A flat, mostly greasy patch with charge around its edges is an awkward thing to bind. The site considered here, on a GIY-YIG nuclease superfamily protein from Kingella negevensis, offers tryptophans, a phenylalanine and small aliphatic residues, but lysine and glutamates lie close by, and the neighbouring loop presents a histidine, a proline and much exposed backbone. A binder has to cover the greasy part with side chains of the right size, and still satisfy the polar groups around it. The binder is a nanobody, and its residues are numbered sequentially along the chain rather than by an antibody scheme. Every structure and every verdict on binding below was computed by structure prediction; none was measured.

Target sequence: MWSVYLILCDDETLYCGITNNAPMRLIAHQSGKGARYTRMRGVKQMREIVSQLANRSEASKWEWTIKQMTRQEKWAFWESGVVAHTETPNK

Starting nanobody: QVQLQESGGGLVQAGGSLRLSCAASGSIDDIVSTGWYRQAPGKEREFVAGINNYGELNYADSVKGRFTISRDNDTVYLQMNSLKPEDTAVYYCAAPVLPPPGSPGKGVYWGQGTQVTVSS

In the starting model, the third binding loop (CDR3) covered the target's helices. The binder's P96, L98 and P101 lay against the target's F77, W62, A76 and K61, while several CDR3 backbone groups hydrogen-bonded to T65, K61 and E73. The first two loops worked on the target's strand-end and tail: the binder's V32 touched F77 and V82, the side chain of N52 bonded to the backbone of S80, and Y54 reached V82, V83 and P89.

The first mutant was N52M+N53V+V108W, and its predicted binding was weaker, so the start remained the current lead. N52 had contacted V82 as well as bonding to S80's backbone, N53 had only grazed V82 and P89, and V108 in CDR3 had sat against E73 and A76 with a backbone bond to E73. The model found no reliable placement for the mutant, so its new contacts can't be read. One likely factor is that methionine lacks the polar amide with which N52 made its bond.

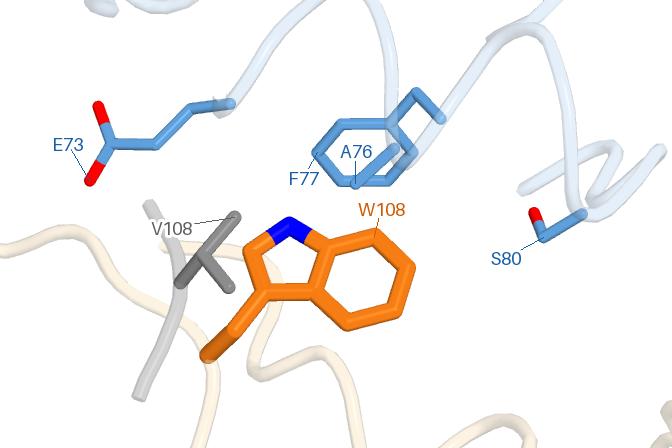
Close-up of V108W beside the target's E73, A76, F77 and S80, with the old side chain in gray, the new one in orange and the target's residues in blue. These views use one predicted model apiece and draw its polar contacts as dashes; a bond that most other predictions lack is treated as absent in the text.

Next came E56D+L98Y. This mutant was inferior to the current lead by the score, and the lead stood. E56, in CDR2, had made only passing contact with the target's G81, whereas L98 in CDR3 was buried against W62 and F77. No dependable pose emerged, which leaves the two changes unseparated. Tyrosine is larger than leucine and carries a polar hydroxyl, which may have suited that greasy spot poorly.

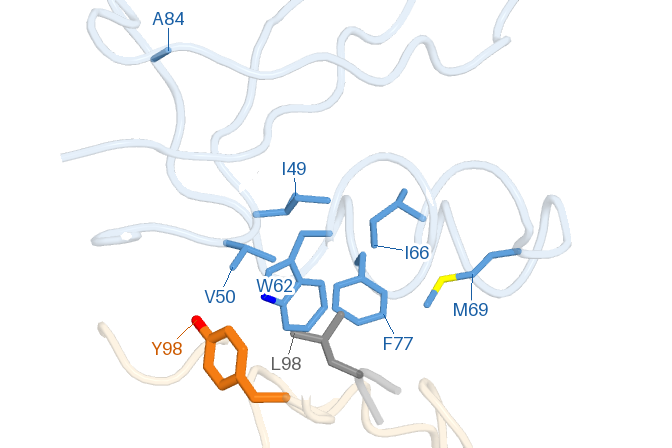
Close-up of L98Y with the target's I49, V50, W62, I66, M69, F77 and A84.

N52M returned in the mutant N52M+P101V, which was predicted to impair binding; neither change was kept. Here the partner was P101, a CDR3 residue resting on the target's K61 and W62. Again the model could not place the complex with confidence. The loss of N52's polar group may have mattered here too, but P101V changed at the same time and could share the blame.

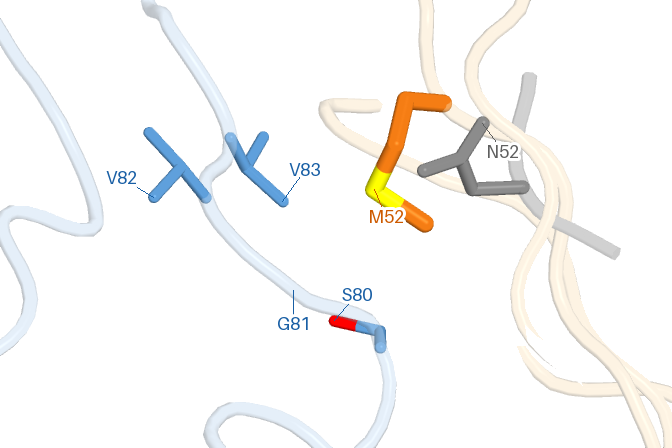
Close-up of N52M with the target's S80, G81, V82 and V83.

For V32I+P101R, computed binding went down, and the current lead stayed as it was. V32, in CDR1, had packed against F77 and V82, and P101 against K61 and W62. With no trustworthy pose, the fate of those contacts is unknown. A plausible reason is charge: the arginine brought a positive group to a place where the target already has one, in K61.

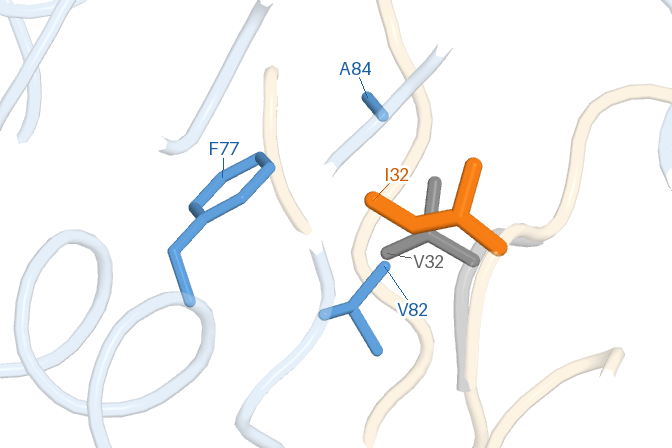
Close-up of V32I with the target's F77, V82 and A84.

V32I+V97I+G107P was expected to reduce affinity relative to the current lead, which was left unchanged. V97 had only brushed F77, while G107, also in CDR3, gave a backbone hydrogen bond to E73. The pose was not reliable, so the contacts cannot say which change did the harm. Proline is much bulkier than glycine, and may have disturbed the close approach at E73.

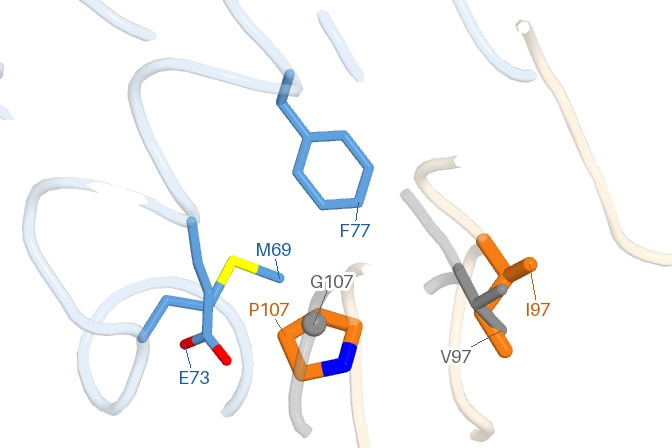
Close-up of G107P and V97I with the target's M69, E73 and F77.

The mutant N53H+P96L was far superior by the score and became the current lead. In CDR2, H53 now rested on P89, which N53 had barely met. In CDR3, L96 kept P96's two partners, A76 and F77. Around them, Y37 gained a side-chain bond to A76's backbone, F47 reached S80, and S33 moved from S80 to V82, while N52 lost both its bond to S80 and its contact with V82. The larger side chains may have filled the surface better, though the pair was never split.

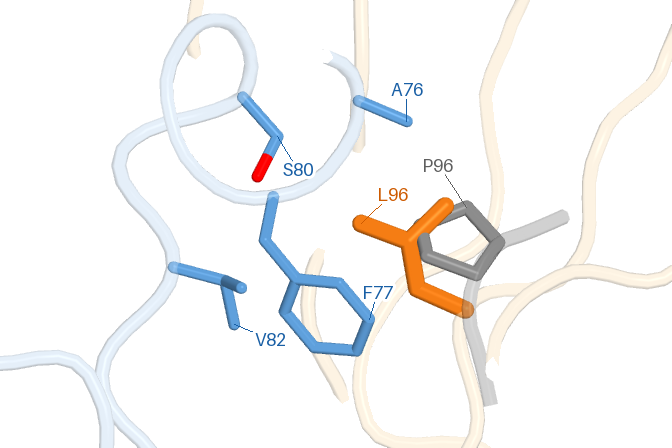
Close-up of P96L with the target's A76, F77, S80 and V82.

L98D+S103E followed, and its predicted binding was much weaker; the lead did not change. L98 was by now enclosed by V50, W62 and F77, and S103 made a backbone bond to T65. The mutant had no confident placement. An acidic side chain is a poor match for three hydrophobic neighbours, which probably explains part of the drop, but S103E added a second negative charge and its share is unknown.

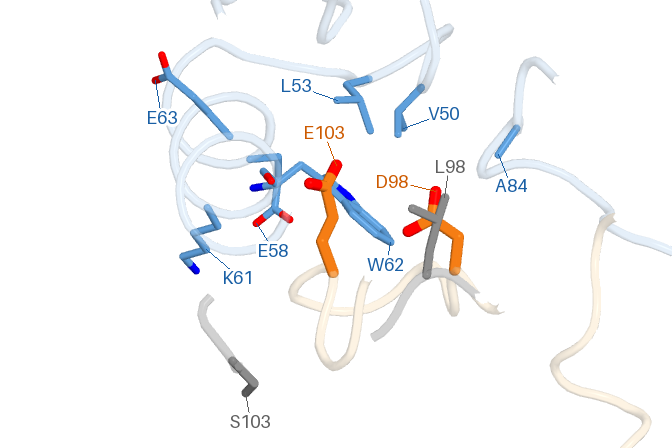
Close-up of L98D and S103E, laid onto the earlier design's pose, with the target's V50, L53, E58, K61, W62, E63 and A84.

With Y54L+P100Q+G102M, computed binding went down, and all three changes were dropped. This time the interface could be read. L54 still lay against H85, as Y54 had, and H53 gained A84. In CDR3, though, Q100 and M102 only skimmed T65: the backbone bonds from P100 and G102 to T65, the paired backbone bond between G102 and K61, and the one from S103 to T65 were all gone. Losing that polar network without a solid replacement is the likeliest reason.

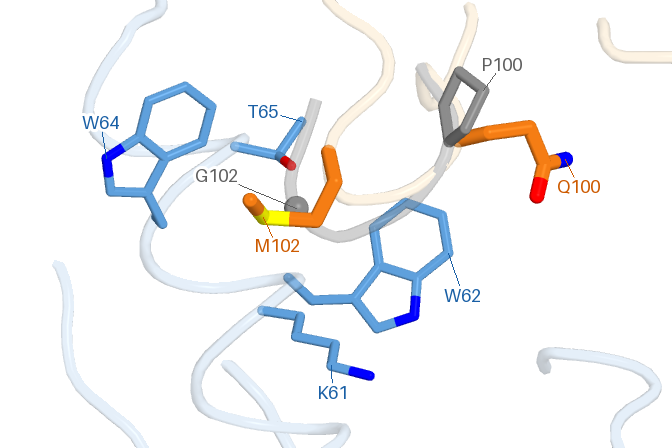
Close-up of G102M and P100Q with the target's K61, W62, W64 and T65.

V32L+Y54F+L96I was predicted to impair binding badly, so the current lead was retained. L32 met V82 and A84 only loosely where V32 had packed on them, and L98 lost V50. Yet F54 kept H85 and added P89, I96 held A76 and F77, P99 gained M69, and N58 merely exchanged S80's backbone for E79's. The looser fit at 32 may have contributed, but these contacts do not account for so large a fall.

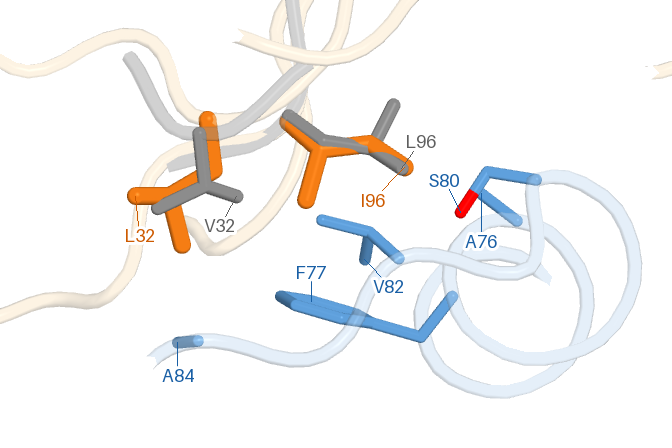
Close-up of L96I and V32L with the target's A76, F77, S80, V82 and A84.

The mutant Y54F+L96A+P99V was also much inferior by the score, and the lead stood. Y54 had packed on H85, L96 on A76 and F77, and P99 on T65. The model gave no reliable pose. Alanine is far smaller than leucine and probably left part of the greasy surface uncovered, although the other two changes cannot be cleared.

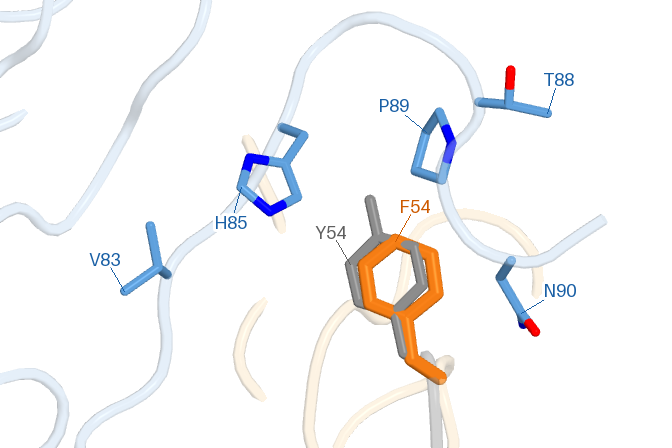
Close-up of Y54F, laid onto the earlier design's pose, with the target's V83, H85, T88, P89 and N90.

In S33A+P99I+P101S, one CDR1 residue and two CDR3 prolines changed together. Predicted binding was far weaker, and none of them was carried forward. S33 had touched V82, P99 had touched T65, and P101 had covered K61 and W62. No firm pose was available to show what replaced these contacts. Serine is more polar than proline, which may have suited W62 less well, but the result belongs to the trio.

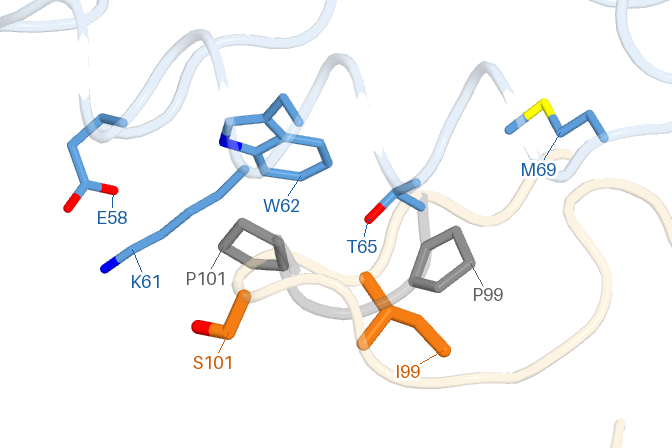
Close-up of P101S and P99I with the target's E58, K61, W62, T65 and M69.

Y54S+L98A+S103T was expected to reduce affinity sharply, leaving the current lead in place. Two large side chains shrank here: Y54, which had sat on H85, and L98, set among V50, W62 and F77. S103 had contributed its backbone bond to T65. The placement was again unreliable. Lost hydrophobic bulk is a reasonable explanation, with no way to divide it between the two positions.

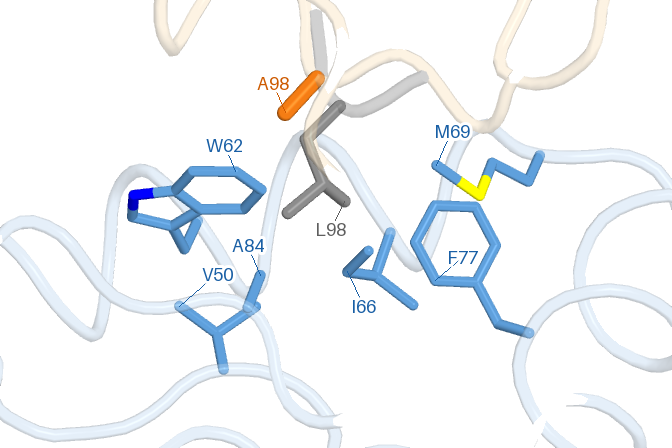
Close-up of L98A with the target's V50, W62, I66, M69, F77 and A84.

For V32T+V97Y+P104Y, computed binding dropped steeply, and the lead was unchanged. V32 had packed on V82 and A84, V97 had lightly touched M69 and F77, and P104 had leaned on W64. No pose could be trusted. Threonine is close to valine in size but more polar, perhaps a drawback against V82 and A84; the two added tyrosines may have weighed just as much.

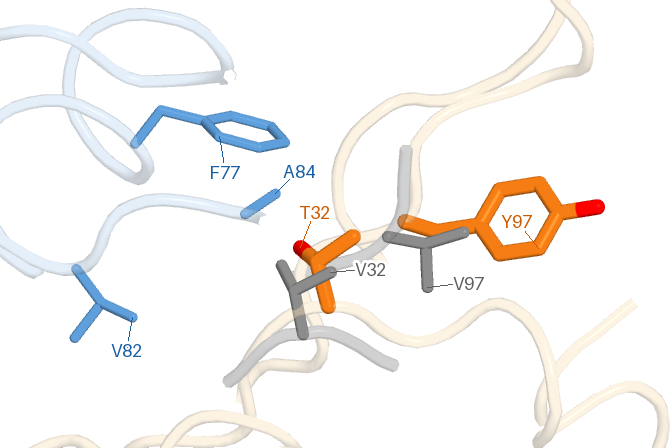
Close-up of V32T and V97Y with the target's F77, V82 and A84.

D30S+S33I+P101A was superior by the score and became the current lead. I33 packed on F77, V82 and A84, where S33 had reached V82 alone. A101 kept both K61 and W62, and position 30 had no steady target contact before or after. Nearby, F47 gained a backbone bond to E79, and N52 regained V82 and bonded to V83's backbone; V108 lost its bond to E73 and W110 its contact with Q72. The broader hydrophobic contact from I33 is the likeliest source of the gain, but it was not tested alone.

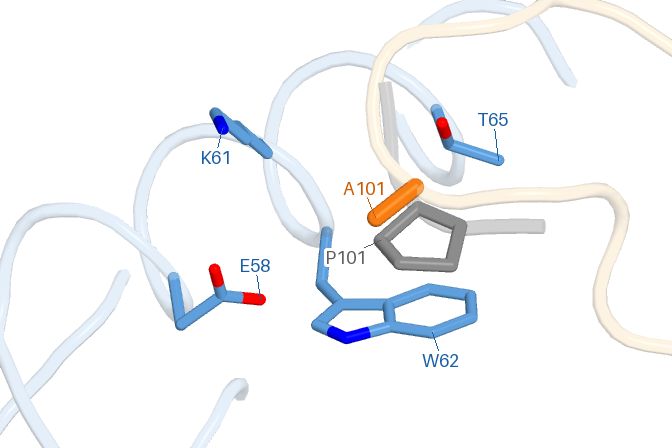
Close-up of P101A with the target's E58, K61, W62 and T65.

Y54W+G102Y+G107A was then predicted to improve binding, and it took over as the current lead. W54 kept everything Y54 had by then: packing on H85 and P89, and a side-chain bond to E87's backbone. Y102 gave up G102's backbone bonds to K61 and T65 but packed on K61 and W64. A107 retained the bond to E73 and added packing on M69 and E73. P99 gained a backbone bond to T65 as P100 lost one, F47's bond to E79 went, and L98 let go of I66. The new side-chain contacts in CDR3 probably outweighed the lost bonds.

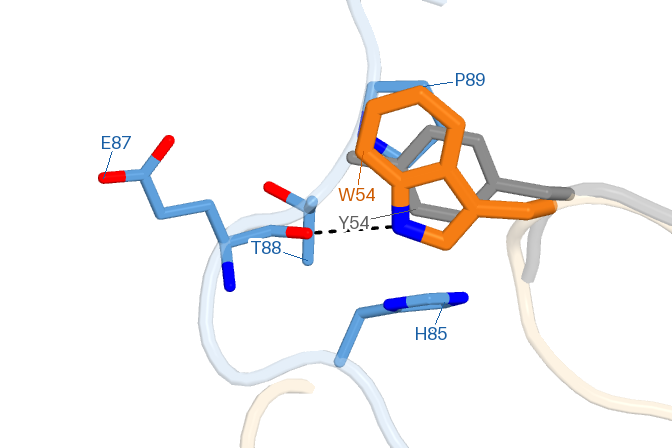
Close-up of Y54W with the target's H85, E87, T88 and P89.

Last, H53V+Y102L+S103M had much weaker predicted binding, and the current lead was kept. V53 packed on P89, which H53 had only been grazing, and M103 touched W64 as lightly as S103 had. L102, however, held W64 but lost K61, and P99 lost its bond to T65. N58 gained G81, and V108 a backbone bond to E73. Replacing an aromatic ring with a smaller aliphatic chain at 102 may have cost contact, though the size of the fall is not fully explained.

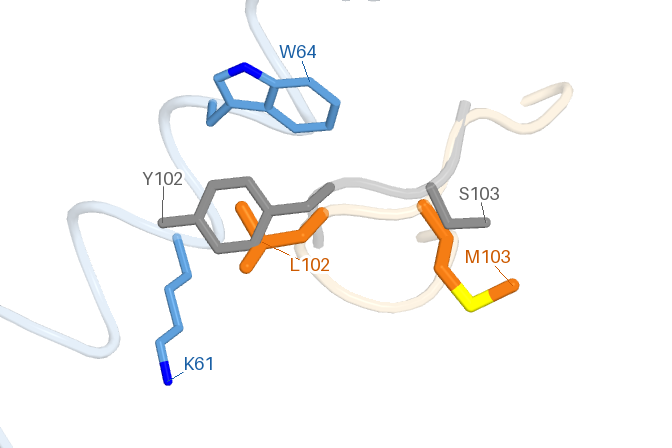
Close-up of Y102L and S103M with the target's K61 and W64.

The best design was therefore the one carrying D30S, S33I, N53H, Y54W, P96L, P101A, G102Y and G107A. Its predicted binding was far stronger than the start's, and its interface was modelled with confidence, though whether it binds in reality is unknown.

Final nanobody: QVQLQESGGGLVQAGGSLRLSCAASGSIDSIVITGWYRQAPGKEREFVAGINHWGELNYADSVKGRFTISRDNDTVYLQMNSLKPEDTAVYYCAALVLPPAYSPGKAVYWGQGTQVTVSS

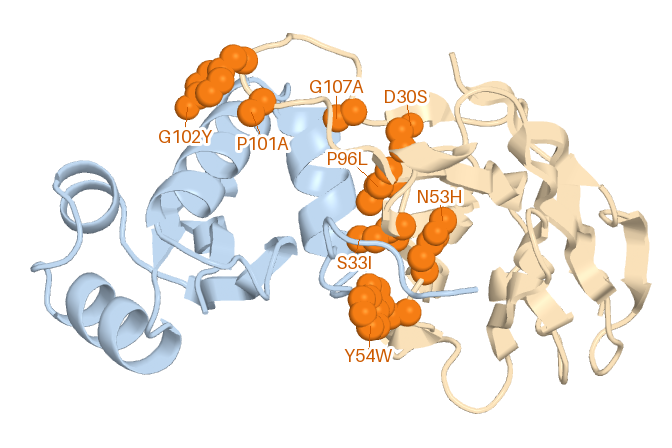
The whole final complex, with the target in pale blue, the binder in pale orange and the side chains that differ from the start as orange spheres.

What this target seems to want, as far as the predictions go, is a greasy centre of well-judged size with polar groups at its edge. At the centre, they favor leucine at binder position 98, among V50, W62 and F77; tyrosine, aspartate and alanine there all came in weaker mutants. Leucine at 96 is favored over isoleucine or alanine, and isoleucine at 33 over serine or alanine. Valine at 32 is best left alone, since isoleucine, leucine and threonine never appeared in a better design.

Toward the tail, position 54 favors a large aromatic side chain over H85 and P89. Tryptophan was in the best design, while leucine, serine and phenylalanine came only in weaker ones. Asparagine at 52 can bond to the loop's backbone, and methionine there failed in both combinations tried.

Over K61 and W64, tyrosine at 102 looks better than methionine or leucine, and it can apparently make up for lost backbone bonds. Alanine is favored at 101, where valine, arginine and serine did not help, and also at 107, which seems to tolerate a small side chain but not proline. At 103, serine outlasted glutamate, threonine and methionine.

The things to avoid are charge in the greasy centre, extra positive charge beside K61, and giving up backbone bonds with nothing to replace them. Since every mutant combined several changes, these are leanings rather than rules, and testing single changes would be the most useful next step.